# Nanobody variants against a YcfA-like protein

The target was a YcfA-like protein: MSNIPAVTGKKMISALKKAGFIVARVKGSHHFLIHSDGRRTVIPVHGKETIGKGLFAQILRDCELTVNEFIDLL

The starting nanobody, numbered sequentially along its chain, was: EVQLVESGGGVVQPGGSLRLSCAASGFTVEYNILYWYRQAAGIERELIARIGSLGRTDYVDSVKGRFTISRDNSENTMYLQMNSLRAEDTGLYYCAKNIIISFDETITIWGQGTLVTVSS

In silico complex, binder last:
């Protein structure tokens, strides 16, 4: 299954940090995340607003993670 | 300093098996995307296997079913198990990792390579 979770940007960043991502910089709501192995992505943080499905999918593509792998990091 | 050191190469007959090791230092293999490449004489280096940050593996068609990439987080080492070896598998085998230099720049770190010779 691809059961796409409803997660905030803050929750998504927290999950990705468990997989070795760090926040390299913040510009406005955009948090720029990098991994030492060359992966990078941008996550907007808007309080309790959840990440839209399209952006969620793009962030996972950037991080080279499946939905199930991401769910395991929650 | 990030380093990768391959070992385990050697001479083997067709149909034989070898296990290559890639010892990592300067980073942990856990949650890192890592690669095996090979290079036959006179040919460009070829990606053959990839292990994702949470363990998902991918292979090129020519090795699928015969080669298995894995890692052992406690030993900080990646492996390539090579079964049913063929003459075409002869070459220098490298492990590789990408390194982020800046938000816009990435380089690849290679080991020194380990030679696999499959001779009939």
């Amino acid at each position: 299954m691809s059961n796409i979770p409803a997660v905030t940007g803050k929750k998504m960043i927290s999950a990705l940090k468990k997989a070795g991502f760090i926040v390299a910089r913040v510009k406005g709501s955009h948090h720029f995340l990098i991994h030492s192995d060359g992966r990078r992505t941008v996550i907007p943080v808007h309080g309790k607003e959840t990440i839209g499905k399209g952006l969620f999918a793009q962030i996972l593509r950037d991080c080279e993670l499946t939905v199930n792998e991401f769910i395991d990091l929650l | 300093e990030v380093q990768l050191v391959e070992s385990g190469g050697g001479v083997v007959q067709p149909g034989g098996s070898l296990r290559l090791s890639c010892a990592a230092s300067g980073f942990t293999v856990e949650y890192n995307i890592l690669y095996w490449y090979r290079q036959a004489a006179g040919i460009e280096r070829e990606l053959i296997a990839r292990i994702g940050s949470l363990g998902r593996t991918d292979y090129v068609d020519s090795v699928k079913g015969r080669f298995t990439i894995s890692r052992d987080n406690s030993e900080n080492t990646m492996y390539l198990q090579m079964n049913s070896l063929r003459a075409e598998d002869t070459g220098l085998y490298y492990c590789a990792k990408n390194i982020i230099i800046s938000f816009d720049e990435t380089i690849t770190i290679w080991g020194q390579g380990t030679l696999v010779t499959v001779s009939s």

All the structures and binding effects described here were predicted by computation, and none was measured.

## S53E and I100S

We began with S53E in the binder's CDR2 and I100S in its CDR3, and this variant ranked far lower than the starting design, our template for comparison. In the template, S53 hydrogen-bonded to target R39, while I100 lay against target I34, S36 and G38 and paired its backbone with that of S36. The variant could not be placed reliably. Glutamate may have been too large or serine too small and polar, but the two effects could not be separated.

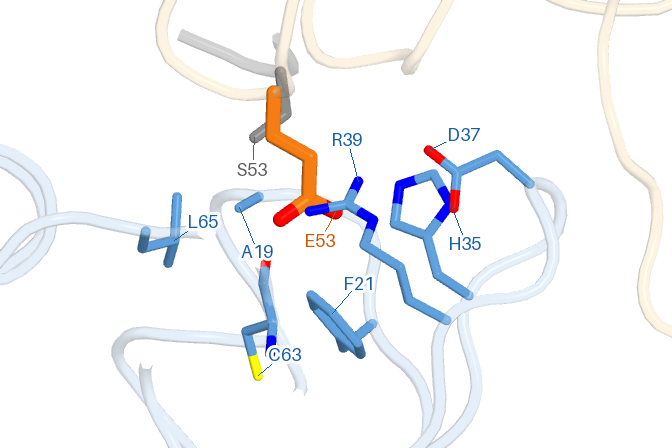
S53E, with the variant laid onto the template's pose, showing the old side chain in gray, the new one in orange and target residues including H35, D37 and R39 in blue. Here and below, any dashes link polar atoms that lie close in one sampled model; the description keeps to bonds found in a majority of the models.

## R56K and N98V

Replacing R56 with lysine and N98 with valine was predicted to impair binding severely. In CDR2, R56 had formed a salt bridge with target E69, rested on T66 and hydrogen-bonded to the backbone of E64, whereas binder N98 only grazed the target. No dependable pose emerged. Lysine kept the positive charge, so if position 56 was responsible, arginine's reach and broad hydrogen-bonding group probably mattered.

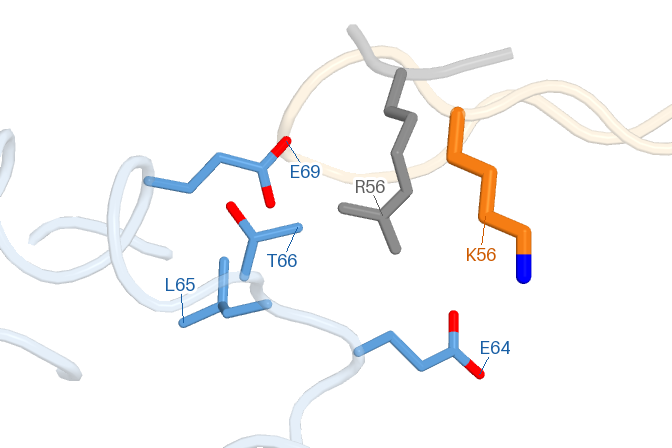
R56K beside target E64, L65, T66 and E69.

## I100A and E105T

With the CDR3 replacements I100A and E105T, predicted affinity was lower. Binder E105 had merely brushed target R40, while I100 had covered target I34, S36 and G38. Losing that nonpolar cover to a methyl group seemed the likelier cause, although the variant's position on the target was uncertain.

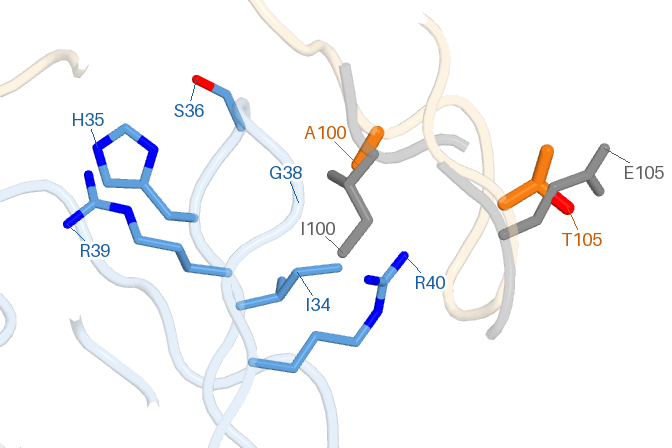
I100A and E105T with target I34, S36, G38 and R40.

## R56D and N98H

The variant carrying R56D and N98H was expected to be a much weaker binder. It had no trustworthy pose, but the template suggested a reason: a short, negative aspartate replaced the arginine that had paired with target E69, near the likewise acidic E64. Any contribution from histidine at the binder's peripheral position 98 remained unknown.

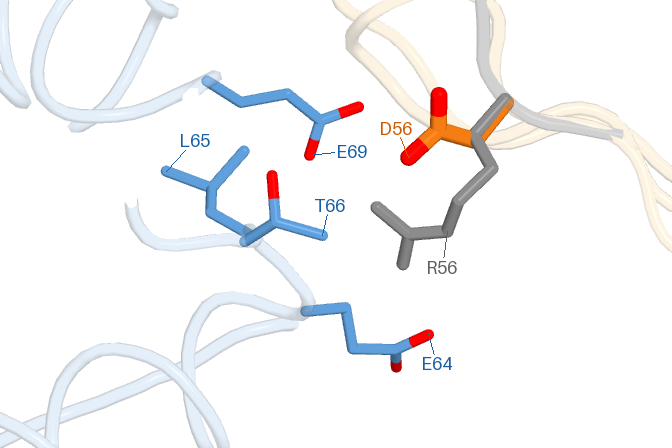
R56D, with the variant laid onto the template's pose, near target E64, T66 and E69.

## I33T and T106W

Next came I33T and T106W, which together ranked far lower. In CDR1, I33 had nestled against target D37, R39 and E64, with its backbone hydrogen-bonded to D37. In CDR3, T106 had hydrogen-bonded to target R40. Threonine offered less nonpolar surface at 33, and tryptophan put a large ring in place of the hydroxyl at 106. Without a reliable pose, either explanation stayed open. The starting design remained the template.

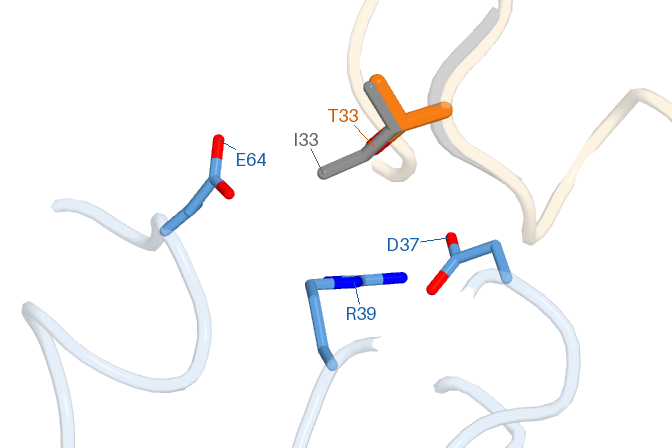
I33T, with the variant laid onto the template's pose, among target D37, R39 and E64.

## Y31L and S102D

Combining Y31L with S102D was predicted to improve binding, and this variant became the template. In CDR1, leucine did what tyrosine had done, resting on target A19 while its backbone hydrogen-bonded to H35 and R39. Binder D102, like the serine before it, only skimmed target R40, and I100 lost its contacts with target S36. The contacts therefore did not explain the gain, though attraction between the new aspartate and target R40 was plausible.

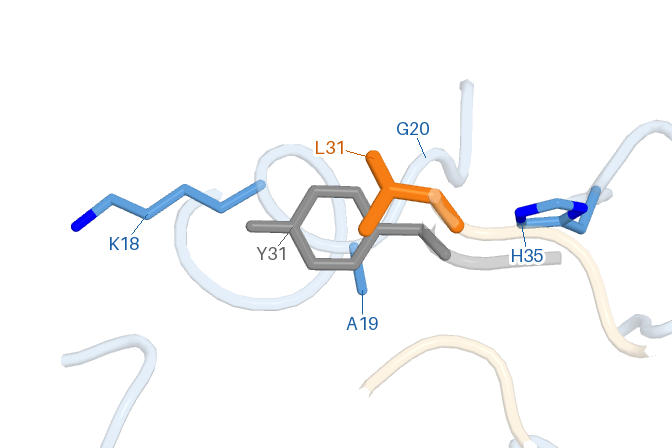
Y31L next to target K18, A19, G20 and H35.

## L31F and I33L

The CDR1 pair L31F and I33L sharply lowered predicted affinity. In the template, L31 touched target A19 and I33 sat against target R39 and E64, but the variant's contacts could not be established. Both replacements were hydrophobic, which suggested a problem of shape, either the rigid ring at 31 or the shifted branch at 33.

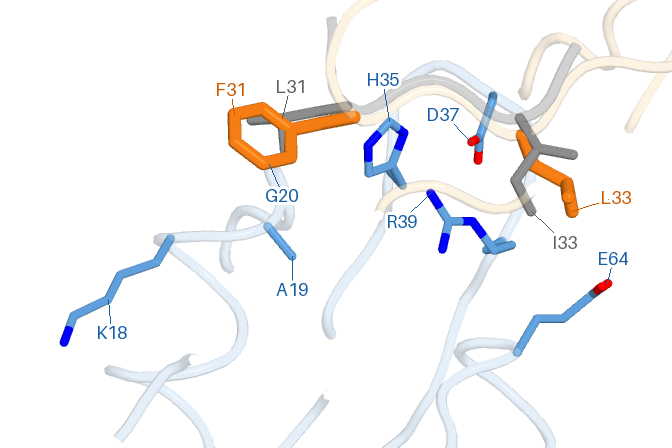
L31F and I33L with target A19, H35, D37, R39 and E64.

## I99Q and F103W

With I99Q and F103W in CDR3, the nanobody was expected to be a stronger binder, and both replacements were carried forward. Binder I99 had made little contact, whereas Q99 hydrogen-bonded to the backbone of target S36. F103 had lain against target F32, I34 and R40; the larger tryptophan covered F32, I34 and V42 and kept the backbone hydrogen bond to R40.

Nearby, binder I100 recovered its packing and backbone pairing with target S36, while binder K97 lost its bond to that residue. The broader ring plausibly suited the hydrophobic face of these target strands, but this comparison could not divide the credit.

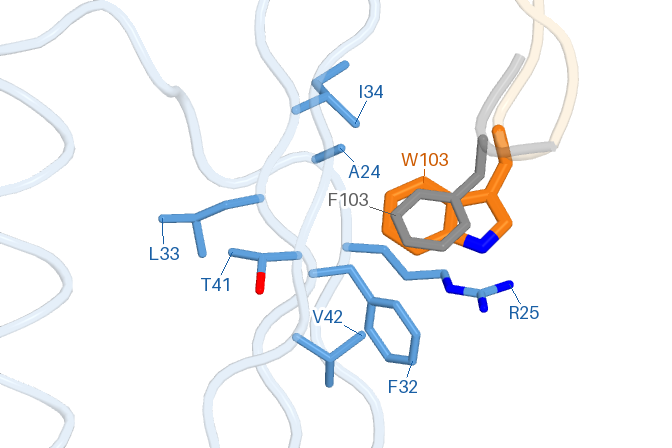
F103W with target residues including F32, I34 and V42.

## S53Q and L54V

In CDR2, S53Q with L54V ranked far below the template. Glutamine retained serine's hydrogen bond to target R39 and also reached A19, touching it and bonding to its backbone. Binder L54, however, had spanned target L65, E69 and L73, and the shorter valine reached only E69. The lost hydrophobic contact may have outweighed the new polar one, or glutamine may itself have fitted poorly.

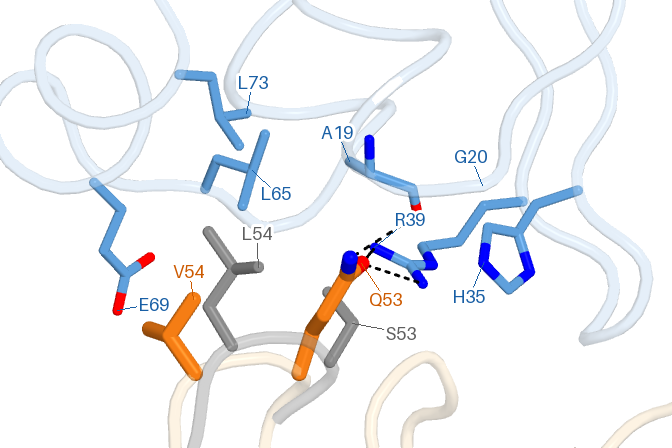
S53Q and L54V with target A19, R39, L65, E69 and L73.

## L31Y

On its own, L31Y left predicted affinity about the same, and the template kept leucine. Both residues leaned on target A19 and made backbone hydrogen bonds to target H35 and R39, which did not call on either side chain. This hinted that the earlier gain from Y31L and S102D owed more to the aspartate, although the template had changed since then.

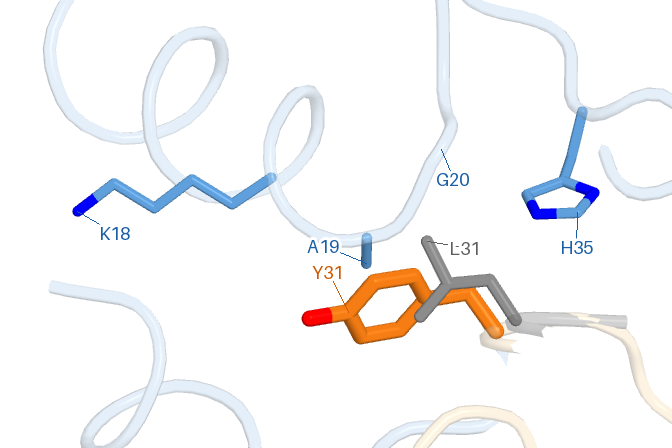
L31Y beside target K18, A19, G20 and H35.

## I100Y

The single replacement I100Y raised predicted affinity and entered the template. Tyrosine preserved the packing on target I34 and S36 and the backbone pairing with S36, but lay against R40 where isoleucine had touched G38. Binder D102 also gained a backbone hydrogen bond to target R40. A flat aromatic ring was a reasonable partner for arginine, and it may have helped seat this stretch of CDR3.

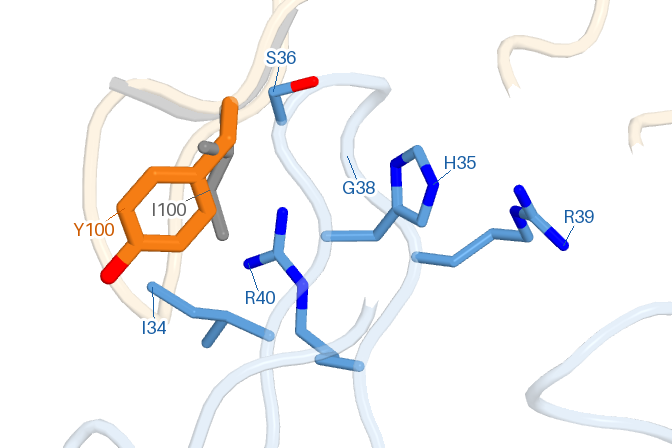
I100Y with target I34, S36, G38 and R40.

## L31Y and L54V

When L31Y was paired with L54V, the expected result was a far weaker binder. The contacts at binder position 31 were unchanged. Valine at 54 still touched target L65 and E69 but fell short of L73, and binder R56 lost its hydrogen bond to the backbone of target E64. Since L31Y alone had been neutral in the previous template, L54V was the likely cause, perhaps because leucine's length helped hold CDR2 in place.

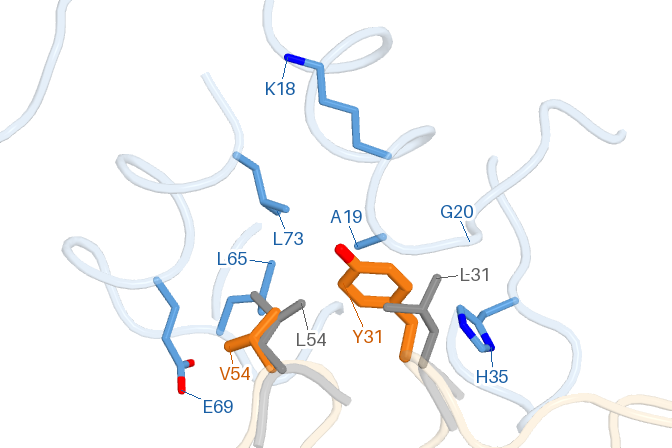
L31Y and L54V with target A19, H35, L65, E69 and L73.

## N32L and R50K

A variant with N32L in CDR1 and R50K in CDR2 ranked higher and took over as the template. Leucine, like asparagine, made only glancing contact with target H35, S36 and D37, and lysine maintained arginine's salt bridge to target E64. These unchanged contacts did not account for the improvement, and neither replacement could be credited alone.

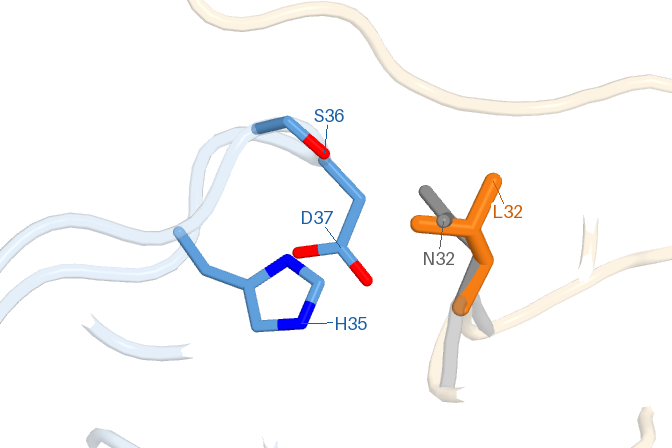
N32L near target H35, S36 and D37.

## L32T

L32T was predicted to leave binding essentially unchanged, so L32 stayed. Threonine remained at the fringe of the interface, near target H35 and D37. Binder K97 gained contact with target D37, while binder Y100 and T106 drew away from target G38. Position 32 apparently did not require leucine in particular.

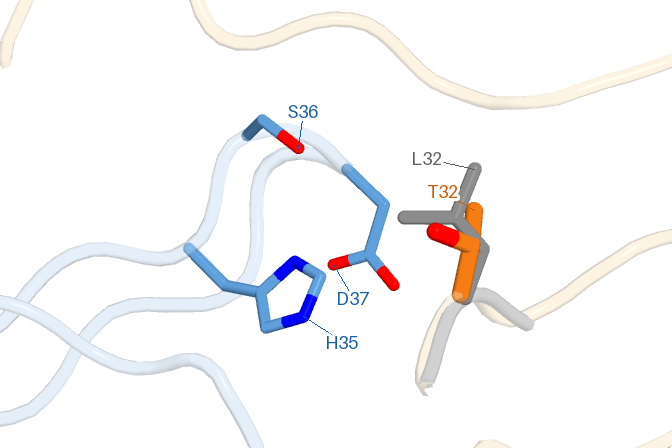
L32T near target H35, S36 and D37.

## L31V and S53Q

Predicted affinity fell steeply with L31V and S53Q. Valine reproduced leucine's contacts at 31. Glutamine again bonded to target R39 and the backbone of A19, and now pressed on both A19 and L65, while binder L54 lost its hold on target L65 and L73. New contacts from binder L32 to target D37 and from binder Q99 to target S36 did not compensate. One reading was that a long side chain at 53 displaced its neighbour from the hydrophobic patch.

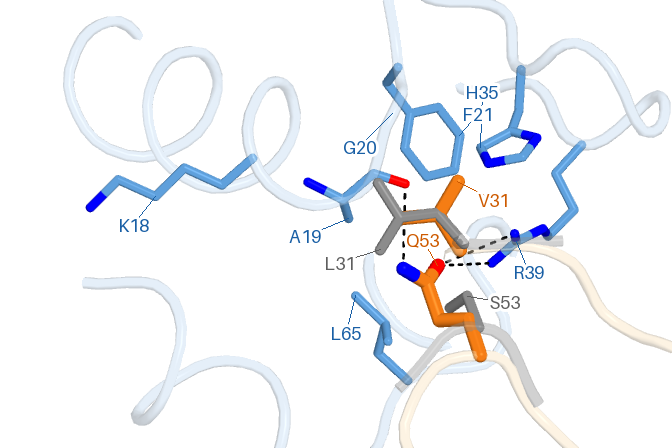
L31V and S53Q with target A19, H35, R39 and L65.

## L31Y and I33T

Together, L31Y and I33T were predicted to impair binding greatly. The variant had no well-defined pose, so its contacts could not be read. Because tyrosine had been tolerated at 31, suspicion fell on the smaller, more polar threonine, which may have been a poor substitute for isoleucine against target R39 and E64.

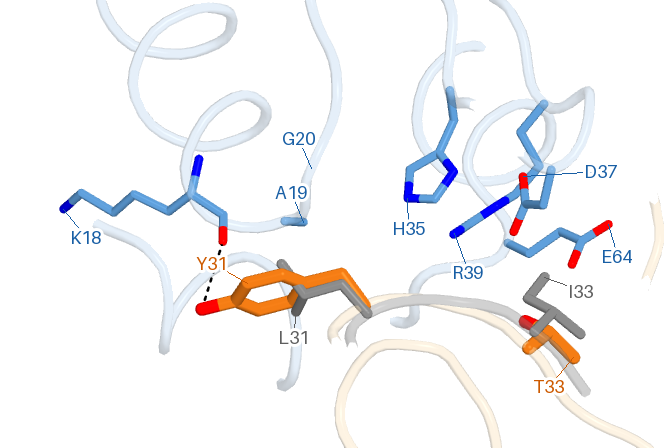
L31Y and I33T with target A19, H35, D37, R39 and E64.

## I33D and T106W

The combination of I33D and T106W ranked much lower. Aspartate kept the backbone bond to target D37 and added a salt bridge with R39, but brought its negative charge close to target D37 and E64. Tryptophan lost threonine's hydrogen bond to target R40 and scarcely reached G38. Target R40 also lost its contacts with binder Y100 and D102, pairing with binder D104 instead. Charge repulsion, a disturbed CDR3 or both could have outweighed the new salt bridges.

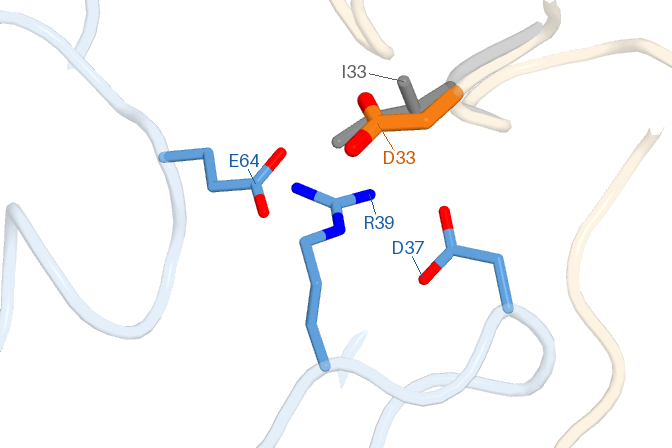
I33D among target D37, R39 and E64.

## W103F

W103F alone was expected to make a much weaker binder. Tryptophan had covered target F32, I34, R40 and V42, with a backbone hydrogen bond to R40. With phenylalanine the pose shifted, and the ring met target R25 instead. Binder S53 lost its bond to target R39, and binder Y100 and T106 lost their contacts with target R40. This isolated the value of tryptophan, whose larger ring appeared to anchor the pose in this template.

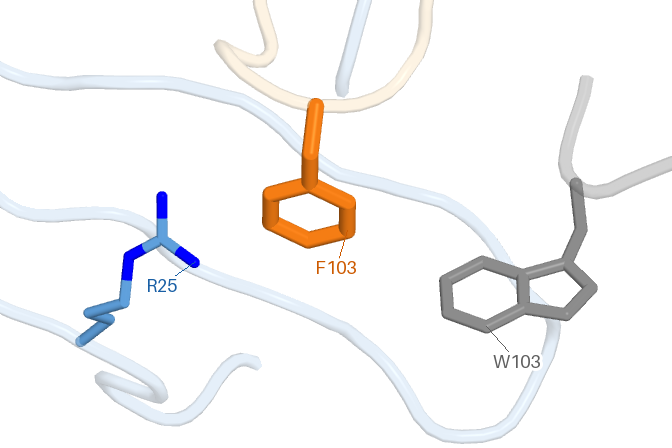
W103F, with the template laid onto the variant's pose, beside target R25.

## L32K and E105D

For L32K with E105D, predicted affinity was far lower. Lysine settled against target H35, which leucine had only grazed, while the shorter acid at 105 lost its faint contact with target R40. Binder D102 and T106 both lost hydrogen bonds to target R40, and T106 also left target G38. That loosening of CDR3 may have explained the result, but it could not be assigned to either replacement.

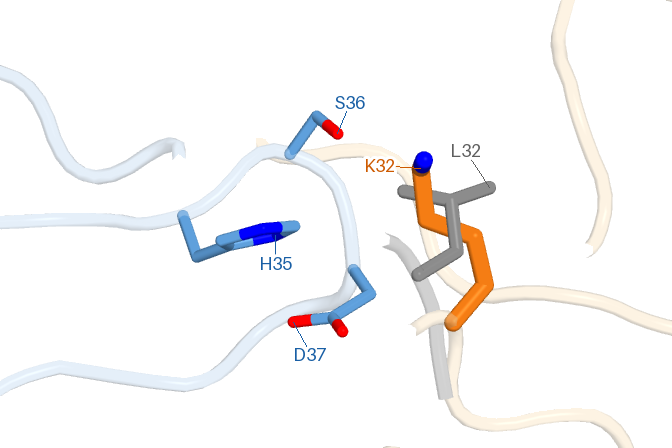
L32K near target H35, S36 and D37.

## Y31L, N32L, R50K, I99Q, I100Y, S102D and F103W together

The best design carried these replacements, ranked far higher than the start and had a confidently predicted interface.

Its sequence was: EVQLVESGGGVVQPGGSLRLSCAASGFTVELLILYWYRQAAGIERELIAKIGSLGRTDYVDSVKGRFTISRDNSENTMYLQMNSLRAEDTGLYYCAKNQYIDWDETITIWGQGTLVTVSS

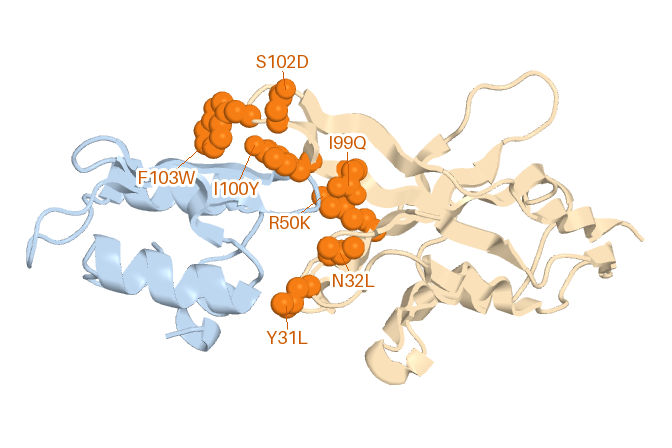
The whole final complex, with the target in pale blue, the binder in pale orange and the side chains that differ from the start as orange spheres.

## What the predictions favored

In CDR3, the predictions favored aromatic side chains against the target's strands: tryptophan at 103 over target F32, I34 and V42, and tyrosine at 100 against target I34, S36 and R40. These preferences had the firmest support, because single replacements tested them. Binder D102 and T106 added hydrogen bonds to target R40.

In CDR2, the favored arrangement was a small serine at 53 bonding to target R39, beside a leucine at 54 long enough to reach target L65 and L73. Positive side chains, K50 and R56, met the target's acidic E64 and E69. In CDR1, isoleucine was favored at 33, against target R39 and E64. Position 31 bonded through its backbone and accepted leucine or tyrosine, and position 32 accepted leucine or threonine.

The predictions argued against shrinking binder W103. They also disfavored lengthening S53, shortening L54, replacing I33 or R56, and placing a small residue at 100 or tryptophan at 106, although that evidence came from paired replacements. Extra hydrogen bonds or salt bridges did not rescue variants that gave up the hydrophobic contacts of CDR2 or the network around target R40.